Mutations in a minibinder against an Acinetobacter DUF4145 domain-containing protein

Target sequence: MVYVALQVLLCQALKLMSDRQNPDYRNSIKESVSALEGMCQKILKKDKVTLGDAIGQIEKQYPIHPALKASIKSLYGYTSDADGIRHAMLDESNLSYIDAKFMLVACTNFINYLIDKTKNDPN

Starting binder sequence: SDDSDDDREAAKKKLKAELKQYDELIDEVEEAIKKAPKKKKKRLKKFLKILKNFKKFFEALEKDGNEEDLKDILFMAQQALELAVLLFKAMVS

Co-folded model of the target and the binder:
């Protein structure tokens, strides 16, 4: 099921950031964002929509407060170059456990909120 | 009193207090941006944008949430702020 796949991605994000010998904060953050993106793609039934575009489309179909879209887009912008020509923040060597945990918790909370707000058909 | 109404008012009061702490952190980040070297300003500005948007989201839900949503929103707001404070300290250390 799609929710099982999202749980796998979130568990992988946690595993990557929690490795005592070889923590991988960069890939942990990528897995957290991928899980949120995957949830949005499932809601829209679209495989190729990016997180930034997907939440705008979901907002048109479901009772999602507009501030959620802004919140998710700013979170996405934190992990990538908004222009698409600059390298992402994830390329910096100073990523920490707290960066990864902030992202994991934020993405997980938004996934849960989206599940709650989209469990019924759009009206 | 009705336990449902008391729980909602308690969560709403706590969420309002949490939103004040978001304002305090936002002020600290804004001051840090003014003092930061150019290399650190970009990350701090992106972080500030997240904080302002999260505050706006939680504030809107505080006004419109039912009891169940308010407890969940309070939990989200508390977790996000706790980690945001730690992340800010890491950025400026």
């Amino acid at each position: 099921m799609v929710y099982v796949a999202l749980q796998v991605l979130l568990c992988q994000a946690l595993k990557l950031m929690s490795d005592r010998q070889n923590p991988d904060y960069r890939n942990s953050i990528k897995e957290s964002v991928s899980a949120l993106e995957g949830m949005c793609q499932k809601i829209l039934k679209k495989d190729k929509v990016t997180l930034g575009d997907a939440i705008g489309q979901i907002e048109k179909q479901y009772p999602i407060h507009p501030a959620l879209k802004a919140s998710i887009k700013s979170l996405y912008g934190y992990t990538s170059d908004a222009d698409g020509i600059r390298h992402a923040m994830l390329d910096e060597s100073n990523l920490s456990y707290i960066d990864a945990k902030f992202m994991l918790v934020a993405c997980t909370n938004f996934i849960n909120y989206l599940i709650d707000k989209t469990k019924n058909d759009p009206n | 009193s009705d336990d449902s109404d008391d729980d909602r008012e308690a969560a709403k009061k706590k969420l309002k207090a949490e939103l004040k702490q978001y304002d305090e952190l936002i002020d600290e980040v804004e001051e840090a941006i003014k003092k930061a070297p150019k290399k650190k300003k970009k990350r701090l500005k992106k972080f500030l944008k997240i904080l302002k948007n999260f505050k706006k989201f939680f504030e809107a839900l505080e006004k419109d949430g039912n009891e169940e949503d308010l407890k969940d929103i309070l939990f989200m707001a508390q977790q996000a702020l706790e980690l945001a404070v730690l992340l800010f300290k890491a950025m400026v250390s």

All structures and changes in binding described here are predicted by computation, and none has been measured.

1. The first mutant carries A80Q, and its predicted binding is stronger than the starting design's. On binder helix 3, A80 only grazes target F102. The longer glutamine lies against target F102, V105 and A106 and forms hydrogen bonds to N109 and to the backbone of F102 and A106. It probably helps by filling spare room while finding partners for its polar amide. A80Q is carried forward.

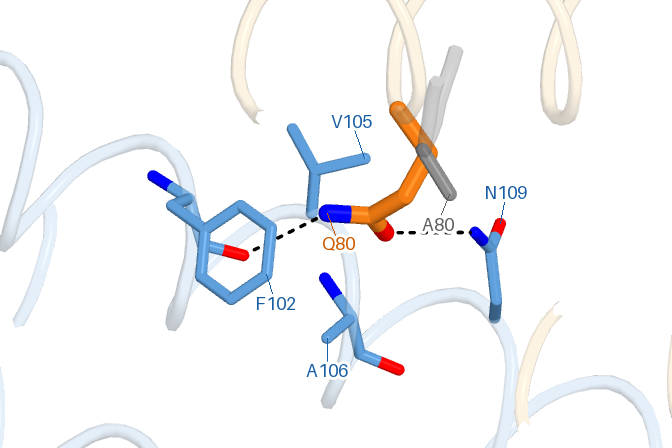
A80Q, with the old side chain in gray, the new one in orange, and target F102, V105, A106 and N109 in blue. In every panel, a dashed line is a polar contact in that particular model; a bond that most other predictions lack is treated as absent in the text.

2. R43K, made on the best design so far, leaves predicted binding much weaker. R43, on binder helix 2, rests against target Y78, hydrogen-bonds to it and forms a salt bridge with target D99. With lysine the binder sits differently, and K43 touches target M1. Positive charge alone seems insufficient, perhaps because it takes arginine's broad guanidinium group to engage the tyrosine and the aspartate together. R43 stays.

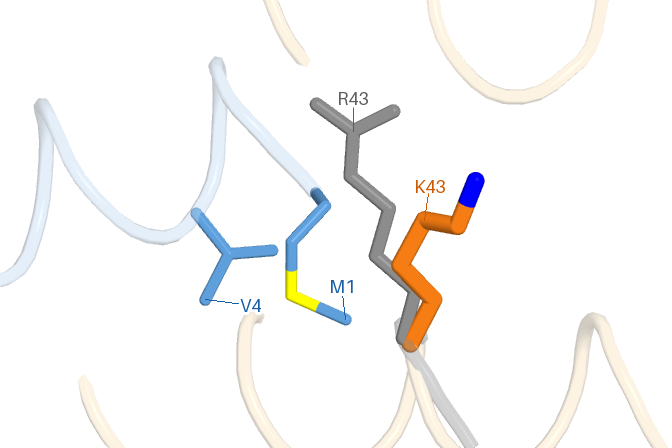
R43K near target M1 and V4, with the old binder overlaid on the new pose.

3. With K56V, predicted binding is essentially unchanged. K56, on binder helix 2, only brushes target A67. Valine sits more snugly against it, and binder F57 recovers a contact with A67 that it lost in the first mutant. This extra nonpolar contact with a small alanine apparently adds little, and the mutation is not kept.

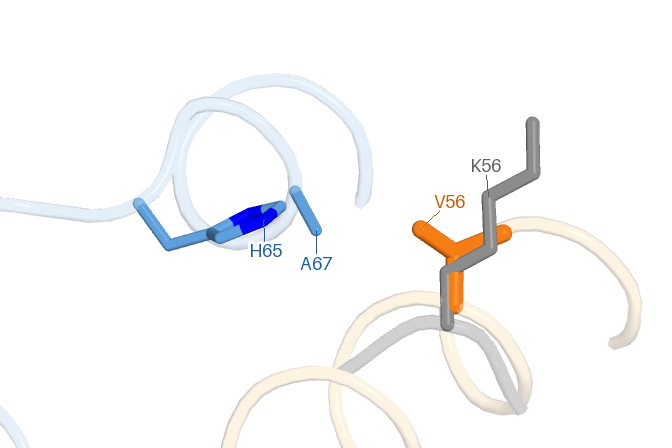
K56V beside target H65 and A67.

4. A84M makes predicted binding much weaker. A84, on binder helix 3, is just within reach of target F102. The mutant cannot be placed reliably on the target, so the methionine's contacts are unknown. One plausible reading is that the space beside the F102 ring is too tight for a long side chain. Alanine is retained.

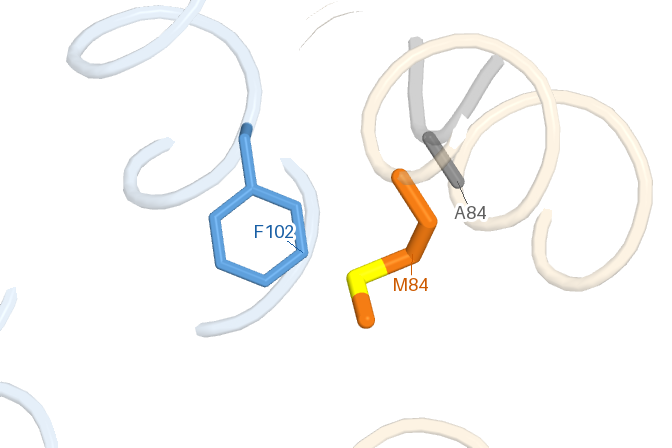
A84M beside target F102.

5. Q79I and L83R together give much weaker predicted binding. Both lie on binder helix 3, where Q79 touches target V105 and L83 covers target K101, F102 and V105. No dependable arrangement of the complex emerges for the mutant. Arginine would bring a positive charge onto a largely nonpolar patch next to a lysine, which may be unfavorable, but its effect cannot be separated from that of Q79I. Neither is kept.

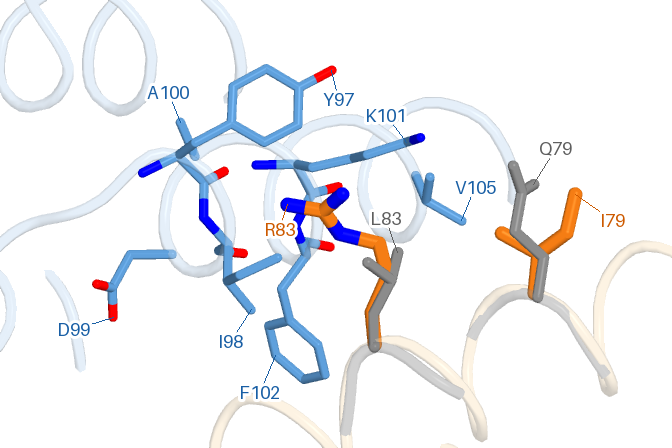
Q79I and L83R overlaid on the earlier design's pose, near target I98, K101, F102 and V105.

6. For F57Y, predicted binding is weaker. F57, on binder helix 2, nestles among target L68, F110 and Y113. In the mutant the binder shifts, and Y57 lies against target C11, L14 and K15. Tyrosine differs only by a hydroxyl, which suggests that the original hydrophobic pocket lacks either room or a hydrogen-bond partner for that group. F57 stays.

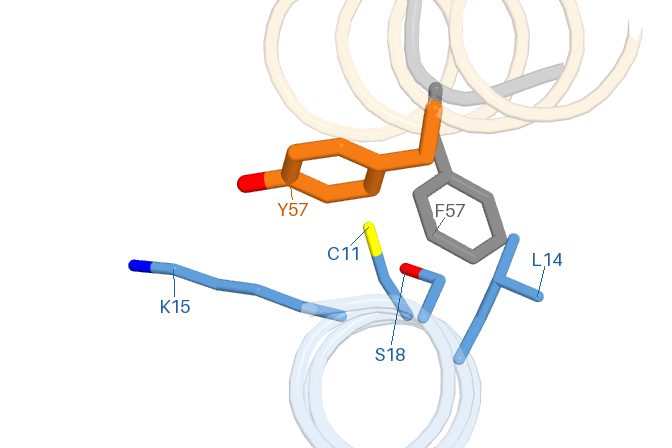
F57Y with target C11, L14, K15 and S18, the old binder superimposed on the new pose.

7. The pair N53H and Q79R weakens predicted binding greatly. N53, on binder helix 2, hydrogen-bonds to target S74 and the backbone of target A70, while its own backbone bonds to target S71. The mutant docks differently, with H53 scarcely reaching target C11. On helix 3, Q79's contact with target V105 gives way to glancing ones from R79 to V105, T108, N109 and N112. Losing the asparagine's hydrogen bonds is a likely cost, although either mutation could be responsible. Both are dropped.

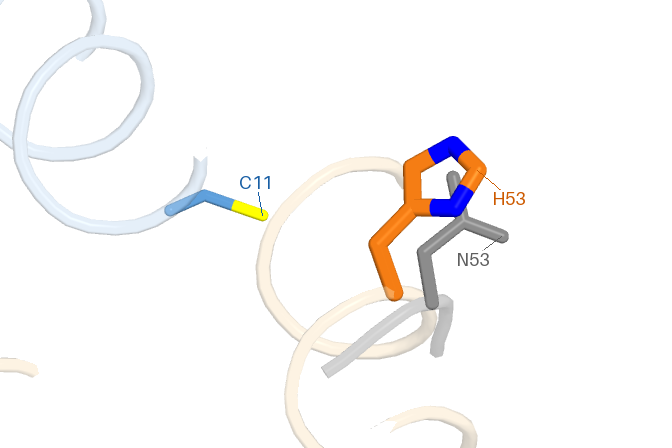
N53H near target C11, with the old binder overlaid on the new pose.

8. Combining K49R with K56Q results in much weaker predicted binding. On binder helix 2, K49 leans on target S74 and K56 skims target A67. The mutant adopts another pose, in which neither new residue holds a consistent contact. The old contacts are too modest to explain so large a loss, especially as position 56 accepts valine. Both lysines remain.

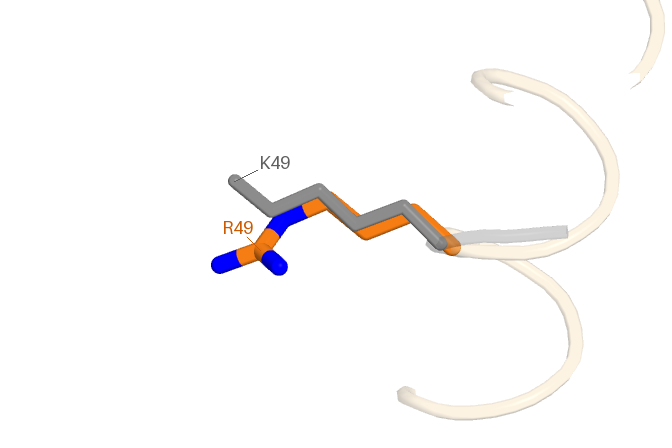
K49R, with the old binder overlaid on the new pose and no target residue close enough to draw.

9. With F54I and M91V, predicted binding is far weaker. F54, on binder helix 2, sits among target S71, L75, F102, A106 and F110, and M91, on helix 3, touches target Y78. The mutant's position on the target is too uncertain to assign contacts. Both replacements are smaller and beta-branched, and isoleucine may fail to fill the space the ring occupies, but neither mutation is tested alone. The pair is discarded.

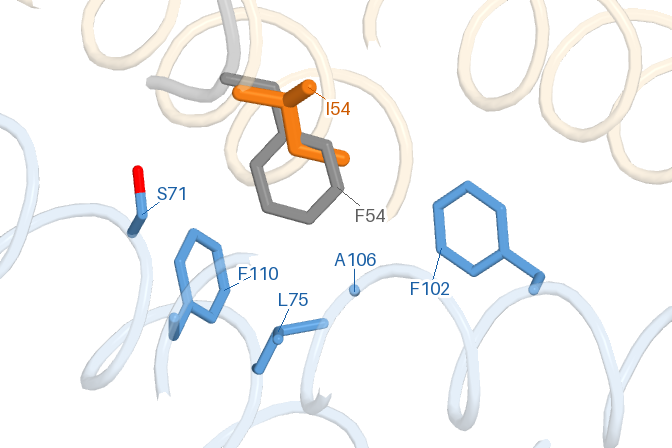
F54I overlaid on the earlier design's pose, among target S71, L75, F102, A106 and F110.

10. F57K together with M91S gives weaker predicted binding. The binder relocates: position 57 leaves target L68, F110 and Y113 to lie against L14 and K15 and hydrogen-bond to S18. Binder position 91 trades target Y78 for a faint touch on M1. A charged lysine is probably a poor match for the original hydrophobic pocket, though shortening the methionine may also contribute. Neither mutation is kept.

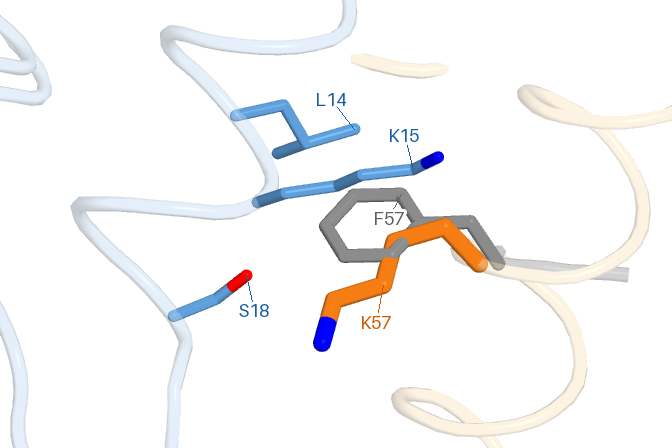
F57K with target L14, K15 and S18, the old binder superimposed on the new pose.

11. When I50M accompanies F57Y, predicted binding is weaker than for the best design so far. I50, on binder helix 2, contacts target S74, L75, Y78 and F102. In the altered pose M50 meets target Q7, V8 and C11, and Y57 again meets C11, L14 and K15. F57Y alone produces a similar shift and loss, so it may be enough to account for this result. Methionine does not rescue it, and both are dropped.

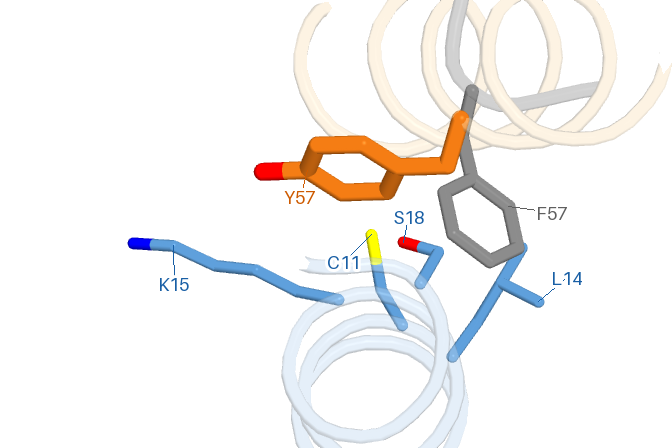
F57Y in the double mutant, near target C11, L14, K15 and S18, with the old binder overlaid on the new pose.

12. I50V paired with L83H strengthens predicted binding. On binder helix 2, the shorter V50 keeps target S74, L75 and Y78 but gives up F102. On helix 3, H83 covers target K101, F102 and V105 as leucine does. Elsewhere, binder F57 and L61 gain contacts with target A67 and H65, respectively. Binder F54 loses target A106, Q79 loosens from V105, and Q80 loses its hydrogen bond to the F102 backbone. The helices may be settling into a better overall fit, but neither mutation can be credited alone. Both join A80Q in the best design so far.

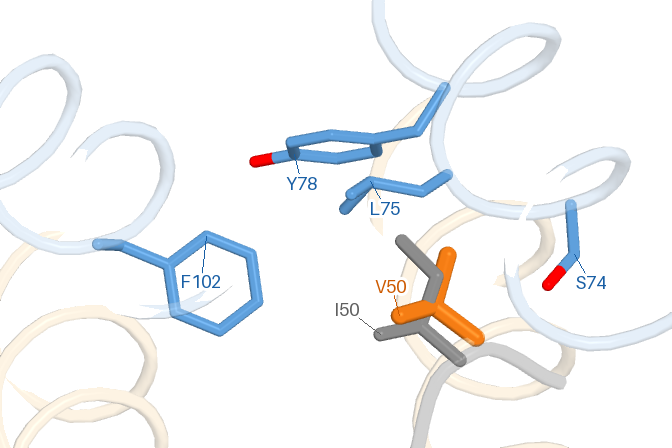
I50V with target S74, L75, Y78 and F102.

13. L61I leaves predicted binding about the same. L61, on binder helix 2, rests on target H65 and Y113, whereas isoleucine only grazes Y113. Meanwhile binder I73 gains contact with target Y113, binder M76 reaches target F110, and binder D72 comes near the like-charged target D116. The gains and losses plausibly cancel. L61 is retained.

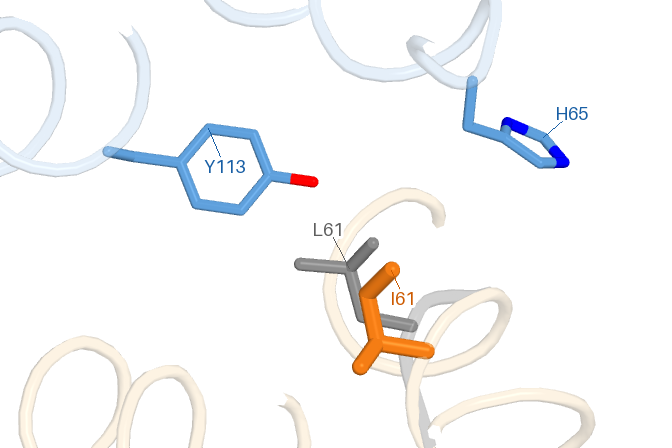
L61I beside target H65 and Y113.

14. With F57I, predicted binding becomes much weaker. The binder's phenylalanine lies against target A67, L68, F110 and Y113, while isoleucine ends up on target L14 and K15 in a different pose. Hydrophobicity alone appears not to satisfy this pocket. Taken with the tyrosine and lysine mutants, this points to a preference for a flat, wholly nonpolar ring. F57 stays.

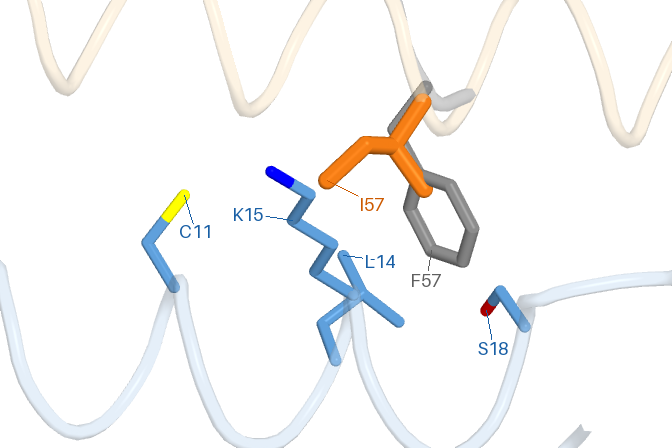
F57I with target C11, L14, K15 and S18, the old binder superimposed on the new pose.

15. Q79F and H83M together make predicted binding far weaker. On binder helix 3, F79 presses on target V105, which glutamine only brushes, and M83 keeps the histidine's partners, target K101, F102 and V105. Binder Q80 and L86 gain contacts, but the salt bridge from binder K42 to target D83 is lost, as is the contact of binder L61 with target H65. Closer packing on helix 3 may come at the expense of helix 2, though the contacts do not clearly explain the size of the drop. Neither mutation is kept.

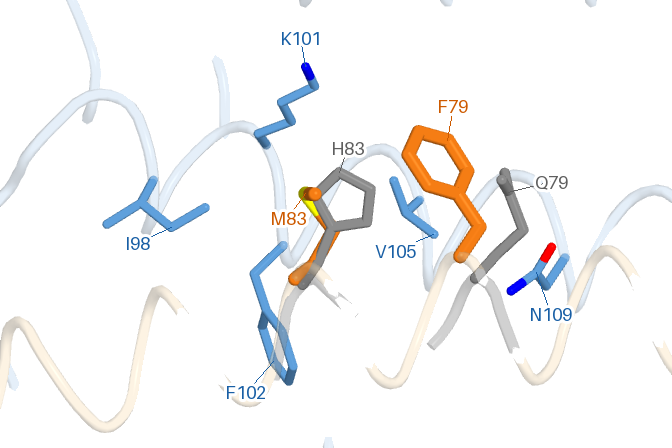
Q79F and H83M with target I98, K101, F102, V105 and N109.

16. For M76I, predicted binding is much weaker. At this position on binder helix 3, methionine and isoleucine both touch target N109, yet the mutant loses the salt bridge between binder K42 and target D83. A stiff, beta-branched side chain might disturb how the helices sit, but the local contacts offer no explanation. M76 is retained.

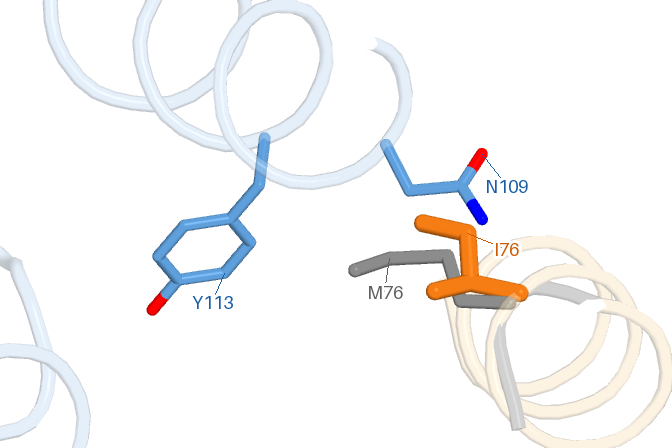
M76I beside target N109 and Y113.

The best design overall is mutant 12, which carries I50V, A80Q and L83H. Its predicted binding is much stronger than the starting design's, and its interface is modelled with confidence.

Final binder sequence: SDDSDDDREAAKKKLKAELKQYDELIDEVEEAIKKAPKKKKKRLKKFLKVLKNFKKFFEALEKDGNEEDLKDILFMAQQQLEHAVLLFKAMVS

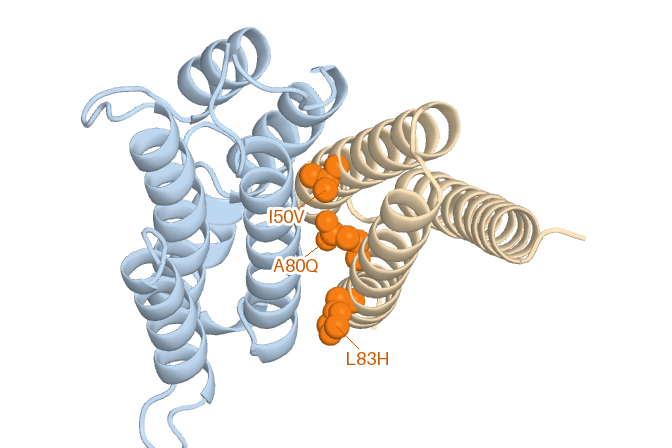
The whole final complex, with the target in pale blue, the binder in pale orange, and the side chains changed by I50V, A80Q and L83H as orange spheres.

The predictions favor a binder that lays two helices over the target's hydrophobic surface around L68, L75, Y78, F102, F110 and Y113. On binder helix 2, this means phenylalanine at 57, further aromatic rings at 47 and 54, and a compact aliphatic residue at 50. Polar contacts flank this core: binder R43 engages target Y78 and D99, binder N53 hydrogen-bonds to target A70, S71 and S74, and binder K42 pairs with target D83.

On binder helix 3, the predictions favor glutamine over alanine at 80, against target A106, along with methionine at 76 and a small residue at 84. Binder L87 adds nonpolar contact with target Y78, I98 and F102. Histidine at 83 is favored in combination with valine at 50. Binder positions 56 and 61 accept valine and isoleucine, respectively, with no predicted benefit.

The predictions disfavor replacing binder F57, even with a similar residue, as well as lysine at 43, isoleucine at 76 and a long side chain at 84. Mutations at binder 49, 53, 54, 79 and 91, and arginine or methionine at 83, weaken predicted binding in the pairs tested, so they call for caution although their individual effects remain unknown.